# Mutating a minibinder against a bacterial protein-disulfide isomerase

Target, a bacterial protein-disulfide isomerase: MERSATLTQPVSAHDHIKGSADAPLTLVEYGDYQCPYCGAAYPVVKRLQKALQKKLRFVFRNFPLTQAHPYALIAAEAAEAAALQDKFWEMHDLLFERQDLLDPDVIHLWAQEIGLNHEKFRNDVKQGIVQERIRKDRQNGILSGVNGTPTFFINGTRYDGSPDYDSMLSVLESELVLHAV

Starting minibinder: GPTPEEVFDAILDGKDEPEELEKNLAMFAEMIRNGEVPEEEAAEYTKLLDAFLADKPEALAKFKEQAGLA

Co-folded model of the target and the binder:
């Protein structure tokens, strides 16, 4: 029996975290904004966040598959550049909700739509100032056992089950019981 | 031709395509062997491939032999 992989880079203040700092459950996703499976997982994560509320914090880390997905890297850069203006989650949501429209030109329109300073956003993306963070997150994902997207970790342990709502919720609720003890 | 980073990314993207994986691993091994990938970077890439190809030990072993890292 093979043990599930564990996260080698702990969640920290440098991560993009949605949810309570005191949450007993931490769900980490390594994802790619152009991956159809990550797009399918997006509403599942939203539903889990609604069901678990203060009990769950969610972390997203970029893992772009740059050869299979021609716009995955620019989308990851867009989310990280938006993070420099405190709007990571606004861009993150647009990138997945409008995944079928993903294109380098529309990303700039979406940056304006969410109220980013456009000149700063454009320069940050053009200069590639967030690329090192993205590279490091992907490398840490590989070392943690990410072998495709999406890959989820629940309280530091890779989730190897089905990515549907009921299956993930069941495991999260089991972890909640263990945490309360 | 492609850069070492582009070939490495192709390995990640094509892991479940046996012919593409073999081709890209062979290409990357040659880049290491011919000095196109600096020694320190080659060590870091190899550490990542050890983790990424843990479920494909024969492919990993062949890559290391071809790269002169065995």

All structures and binding outcomes here are computed predictions, not measurements.

## Mutant 1

The template, meaning the best design so far, is initially the starting binder. Its Thr46, in helix 3, makes no consistent target contact. If only predicted gains in binding are worth keeping, does threonine 46 to valine qualify?

Result: It doesn't; predicted binding is about flat, and the template stays. Valine makes no consistent contact either, so replacing a hydroxyl with a methyl probably matters little here.

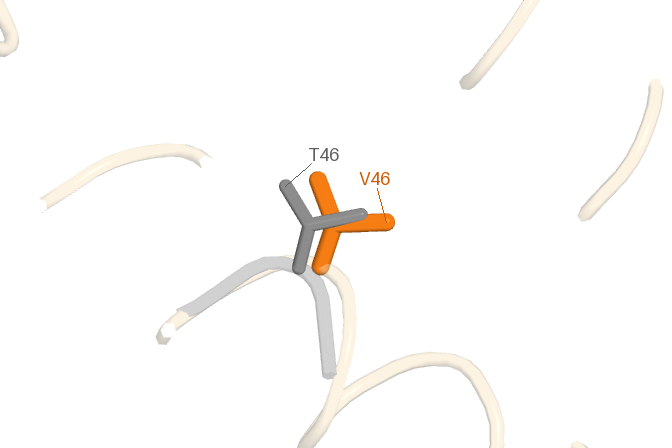
Threonine 46 to valine, with no target residue close enough to draw; close-ups show old side chains gray, new ones orange and target residues blue. The close-ups each come from a single predicted structure, whose polar contacts are dashed; some don't hold up in repeat predictions, and the text doesn't count them.

## Mutant 2

The binder's Glu6 and Ala10 graze target Gln67, Leu12 packs against target Ile142, and Lys15 brushes target Asn147. Is there a binding penalty for combining glutamate 6 to tyrosine, alanine 10 to methionine, leucine 12 to glutamate and lysine 15 to glycine?

Result: Yes, a large predicted penalty. No reliable bound structure emerges. A charge against nonpolar Ile142 is a plausible cause, but the mutations cannot be judged separately.

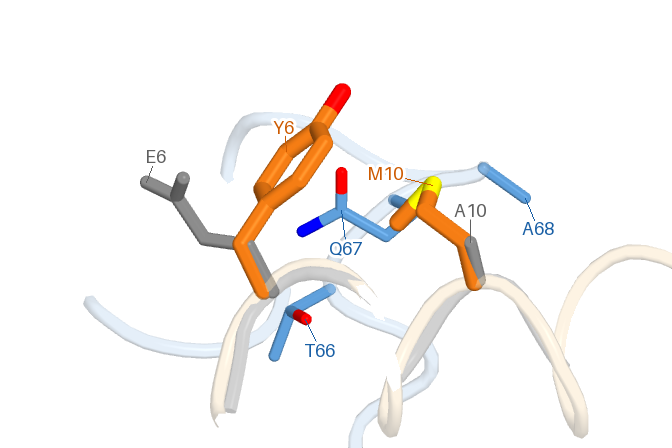
Glutamate 6 to tyrosine and alanine 10 to methionine, overlaid on the template's pose near target Thr66, Gln67 and Ala68.

## Mutant 3

Binder Glu5 forms a salt bridge with target Arg135. Binder Asp9 forms another with target Arg138, hydrogen-bonds to Thr66 and rests against Gln67. Binder Leu12 and Lys47 touch target Ile142 and Leu143, respectively. Do glutamate 5 to threonine, aspartate 9 to glutamate, leucine 12 to methionine and lysine 47 to alanine together give better affinity than the template has?

Result: No, far poorer predicted affinity. The binder cannot be placed with confidence. Removing one acid and lengthening another may disrupt the arginine pairings, though the other mutations could contribute.

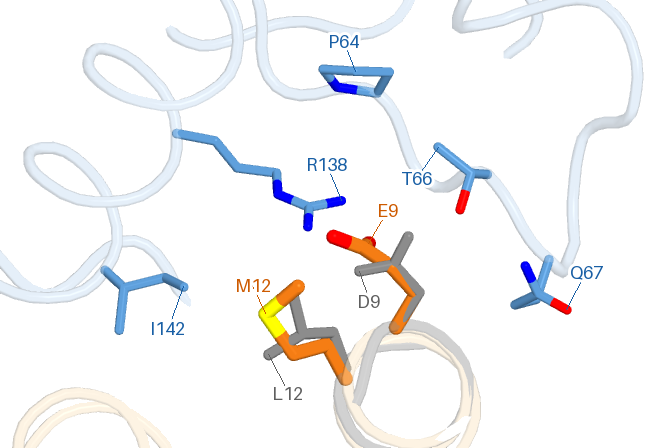
Aspartate 9 to glutamate and leucine 12 to methionine, overlaid on the template's pose near target Pro64, Thr66, Gln67, Arg138 and Ile142.

## Mutant 4

Binder Glu5 and Asp9 pair with the target's arginines. In helix 3, Ala51 contacts target Ile142 and Leu143, and Phe52 contacts target Ile142 and Asn147. Does complementarity improve with glutamate 5 to aspartate, aspartate 9 to proline, alanine 51 to serine and phenylalanine 52 to glutamine?

Result: No, predicted binding worsens sharply, leaving no trustworthy pose. Proline may distort helix 1, while serine and glutamine make a nonpolar surface polar; either could be responsible.

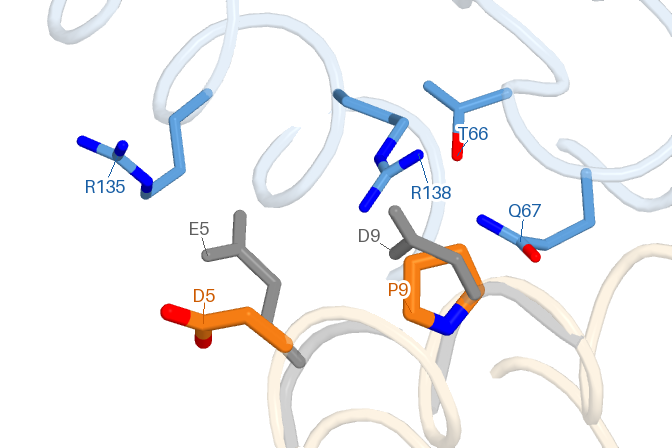
Aspartate 9 to proline and glutamate 5 to aspartate, overlaid on the template's pose near target Thr66, Gln67, Arg135 and Arg138.

## Mutant 5

Binder Lys47, in helix 3, lies against target Leu143. Does lysine 47 to glutamate qualify as an improvement?

Result: It doesn't; computed binding is essentially level, so the template stands. Glutamate also lies against Leu143. The contact probably uses the side chain's carbon stem, making the charge at its tip unimportant.

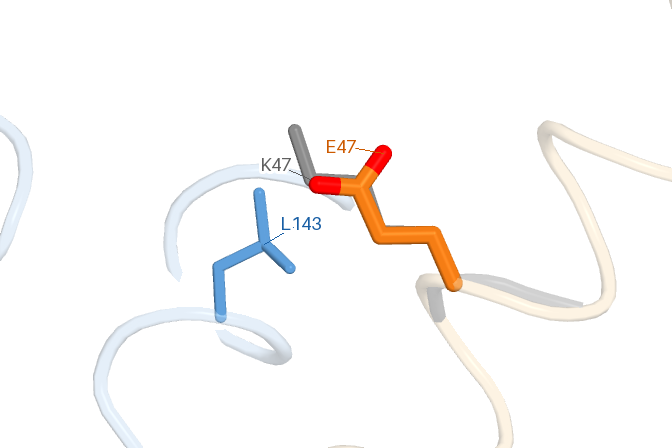
Lysine 47 to glutamate, beside target Leu143.

## Mutant 6

Binder Leu48, also in helix 3, packs against Gln139, Ile142 and Leu143 on a target helix. Any binding penalty from leucine 48 to arginine?

Result: Yes, a heavy one in the prediction. This mutation alone leaves no credible docking arrangement. A long, charged side chain probably fits poorly on this largely nonpolar patch.

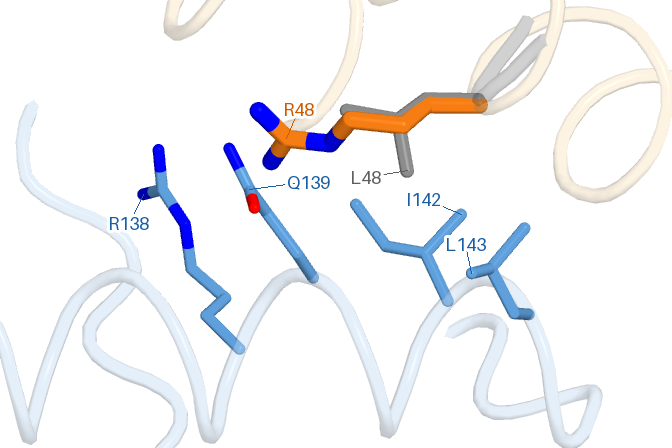
Leucine 48 to arginine, overlaid on the template's pose near target Arg138, Gln139, Ile142 and Leu143.

## Mutant 7

Binder Lys47 touches target Leu143, while Thr46 and the loop residues Lys56 and Gly68 have no lasting target contact. Do threonine 46 to isoleucine, lysine 47 to glutamine, lysine 56 to histidine and glycine 68 to lysine give better affinity than the template has?

Result: No, about equal predicted affinity, and none is kept. Gln47 retains the Leu143 contact and the others gain none, which suggests these positions are tolerant.

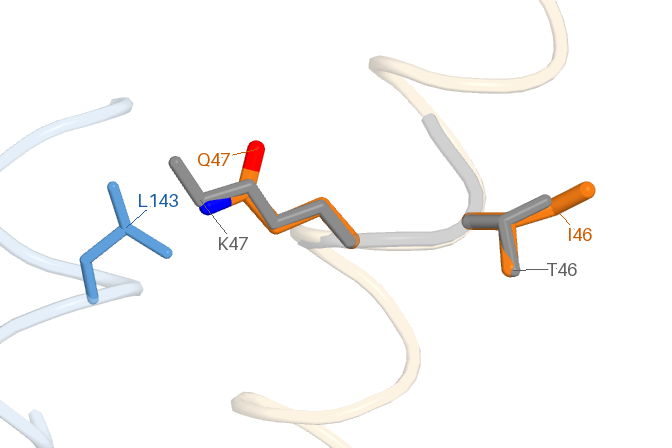
Lysine 47 to glutamine and threonine 46 to isoleucine, with target Leu143.

## Mutant 8

Binder Asp9, in helix 1, engages target Thr66 and Gln67 and forms a salt bridge with Arg138. Does aspartate 9 to asparagine improve complementarity?

Result: No, modelled binding worsens. Asparagine keeps the Thr66 hydrogen bond and Gln67 packing, but the salt bridge to Arg138 becomes a hydrogen bond. Since the two side chains are similar in shape, the lost negative charge is the likely cause.

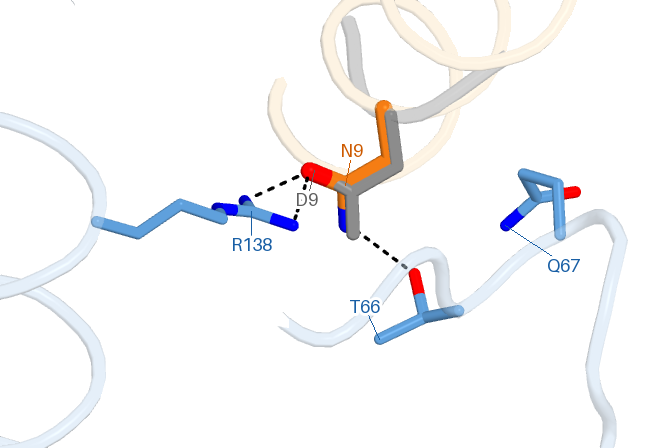
Aspartate 9 to asparagine, with target Thr66, Gln67 and Arg138.

## Mutant 9

Binder Leu12, late in helix 1, sits against target Ile142. Does leucine 12 to proline earn a place by improving binding?

Result: It doesn't; predicted binding falls steeply, and no dependable complex is found. Proline lacks leucine's reach and a backbone NH, so it probably compromises both the packing and the helix.

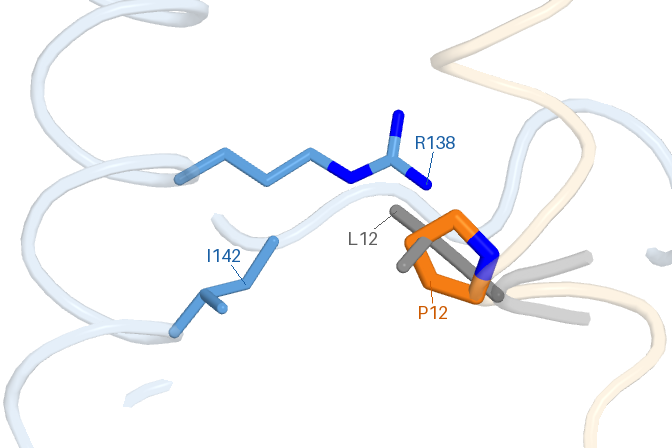
Leucine 12 to proline, overlaid on the template's pose near target Arg138 and Ile142.

## Mutant 10

Binder Lys15, in the loop after helix 1, only skims Asn147 in a target loop. Any binding penalty from lysine 15 to tyrosine?

Result: None; it's a large predicted bonus, and this mutant becomes the template. Tyrosine packs against Asn147. Its flat, rigid ring probably offers the asparagine a broader surface than flexible lysine does.

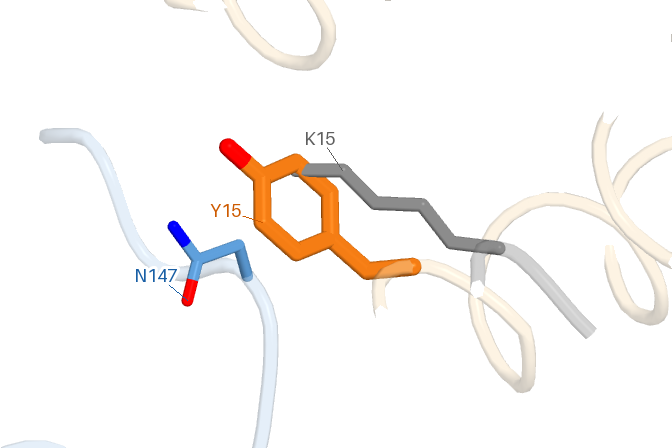
Lysine 15 to tyrosine, beside target Asn147.

## Mutant 11

In the Tyr15 template, Leu12 contacts target Arg138 and Ile142, Lys47 grazes target Leu143, and Gly14 and Thr46 have no consistent partner. Do leucine 12 to isoleucine, glycine 14 to asparagine, threonine 46 to valine and lysine 47 to glutamate give better affinity?

Result: Yes, better predicted affinity, and all four mutations enter the template. Ile12 keeps Ile142 and trades Arg138 for target Phe63, while binder Ala10 now packs against target Gln67. Glu47 still grazes Leu143; Asn14 and Val46 gain no contacts.

The mutations at 46 and 47 are each neutral in the starting binder, which points toward position 12 or 14. Better nonpolar packing by Ile12 is plausible, but no mutant isolates it.

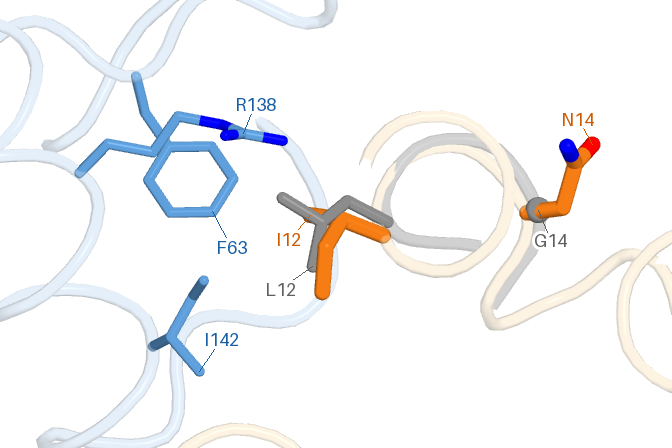
Leucine 12 to isoleucine and glycine 14 to asparagine, with target Phe63, Arg138 and Ile142.

## Mutant 12

Binder Phe8, in helix 1, leans on target Ile142. Does phenylalanine 8 to histidine improve complementarity?

Result: No, computed binding worsens. Histidine holds no consistent target contact. Its smaller, more polar ring is probably a poorer partner for isoleucine's hydrocarbon side chain.

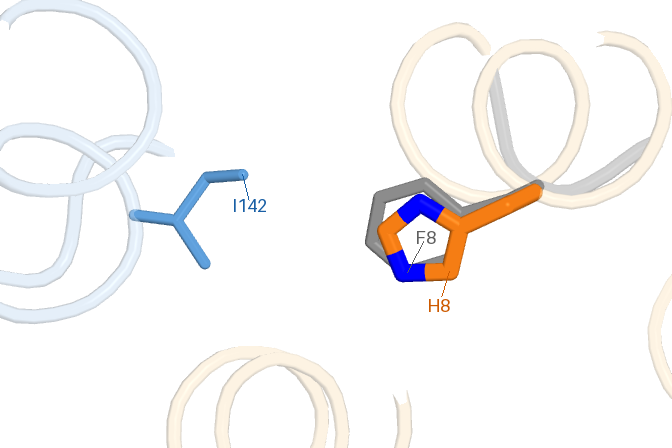
Phenylalanine 8 to histidine, near target Ile142.

## Mutant 13

The template's Tyr15 packs against target Asn147. With room only for improvements, does tyrosine 15 to phenylalanine qualify?

Result: It doesn't; predicted binding goes down. Phenylalanine still packs against Asn147, so the contacts do not explain the loss. The hydroxyl appears to contribute, although no hydrogen bond from it to the target is identified.

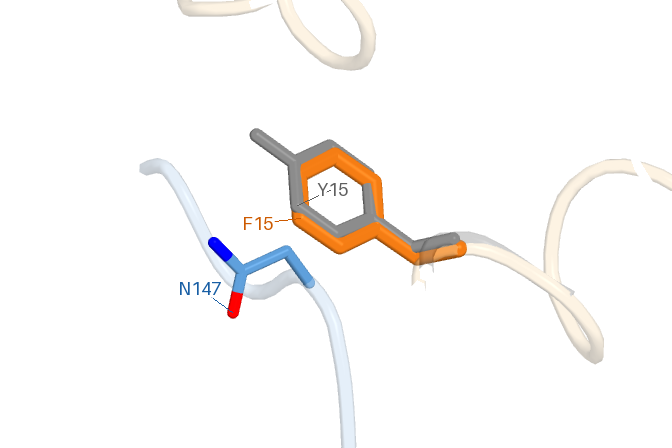
Tyrosine 15 to phenylalanine, beside target Asn147.

## Mutant 14

Binder Leu48 still spans target Gln139, Ile142 and Leu143. Any binding penalty from leucine 48 to isoleucine?

Result: Yes, a large penalty is predicted. Isoleucine keeps Gln139 and Ile142 but loses Leu143, and binder Phe8 loses its contact with Ile142. Isoleucine is equally large and nonpolar but branches nearer the backbone, so this position seems to need leucine's particular shape.

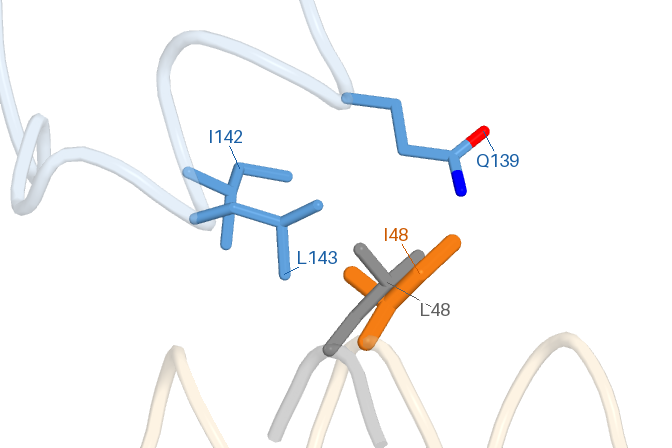
Leucine 48 to isoleucine, with target Gln139, Ile142 and Leu143.

## Mutant 15

Binder Tyr15 rests on target Asn147 in the loop where the starting design has lysine. Does tyrosine 15 to lysine give better affinity than the current template has?

Result: No, much poorer modelled affinity. Lysine again only brushes Asn147, and a regained contact between binder Ala51 and target Ile142 does not compensate. Tyrosine's advantage evidently persists alongside the mutations from mutant 11.

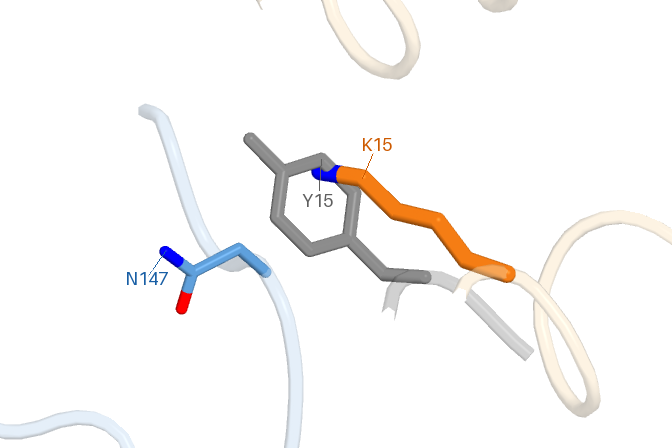
Tyrosine 15 to lysine, beside target Asn147.

## Mutant 16

In this template, Ala51 of helix 3 sits against target Leu143. Does alanine 51 to proline improve complementarity?

Result: No, predicted binding worsens greatly. Proline still touches Leu143, but binder Phe8 loses its packing against target Ile142. A distortion of helix 3 may shift how the whole binder sits.

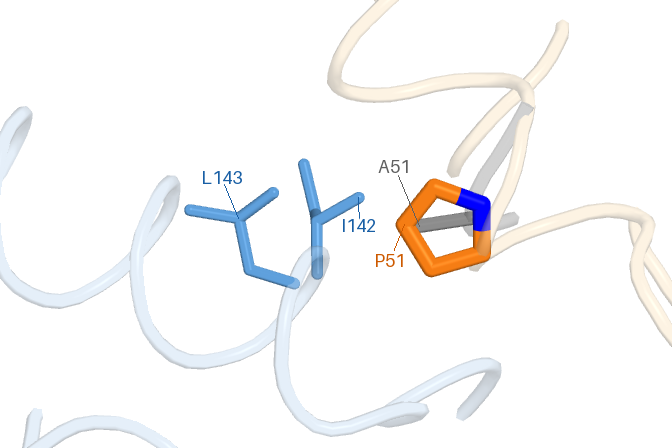
Alanine 51 to proline, with target Ile142 and Leu143.

## Mutant 17

Binder Glu6 and Glu47 lightly touch target Gln67 and Leu143, respectively. Binder Phe8 and Leu48 both press on target Ile142, with Leu48 also reaching Gln139 and Leu143. Do glutamate 6 to lysine, phenylalanine 8 to isoleucine, glutamate 47 to histidine and leucine 48 to asparagine qualify as a gain?

Result: They don't; predicted binding drops sharply, with no convincing bound pose. Positions 8 and 48 are the likeliest causes, since both are sensitive to single mutations, but this combination cannot assign the blame.

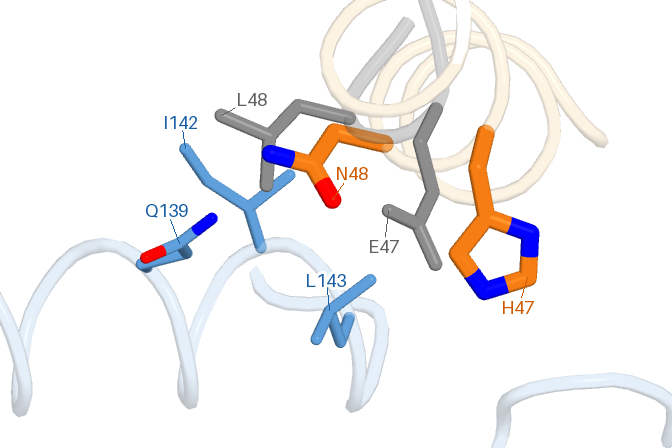
Leucine 48 to asparagine and glutamate 47 to histidine, overlaid on the template's pose near target Gln139, Ile142 and Leu143.

## The best design

Mutant 11 is the best overall, with a confidently modelled interface and far better predicted binding than the start. It carries Ile12, Asn14, Tyr15, Val46 and Glu47.

Final sequence: GPTPEEVFDAIIDNYDEPEELEKNLAMFAEMIRNGEVPEEEAAEYVELLDAFLADKPEALAKFKEQAGLA

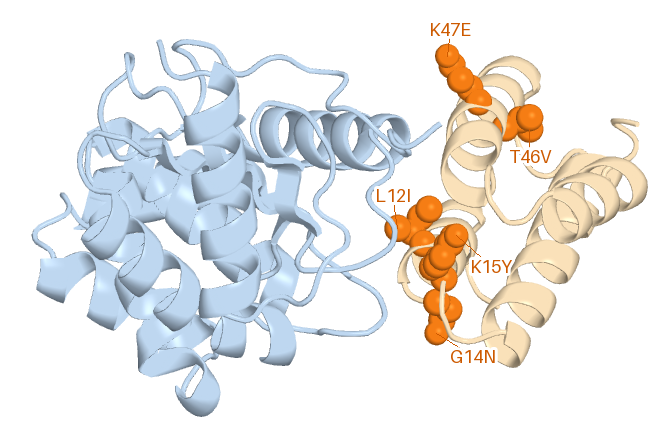
The whole final complex, with the target pale blue, the binder pale orange and side chains that differ from the start as orange spheres.

## What this target wants

The predictions favor nonpolar packing around target Ile142 and Leu143, supplied by binder Phe8, Ile12, Leu48, Ala51 and Phe52. Leu48 looks especially exacting, since even isoleucine fares badly. Position 8 prefers phenylalanine to histidine. Position 12 accepts leucine or isoleucine, the latter also reaching target Phe63. Phe52 is never mutated alone, so its role is inferred from contacts.

Around this patch, the models favor a negatively charged Asp9 facing target Arg138 and Thr66, and tyrosine at 15 against target Asn147, ahead of phenylalanine or lysine. Binder Asp13 packs along target Leu65, Gln67 and Ala68 and hydrogen-bonds to the backbone of the last two, though no mutant tests it.

Binder positions 46 and 47 appear tolerant, as do 56 and 68 on thinner evidence. The predictions argue against proline in the contacting helices, charged or polar replacements facing Ile142, neutralizing Asp9, and assuming that similar side chains are interchangeable.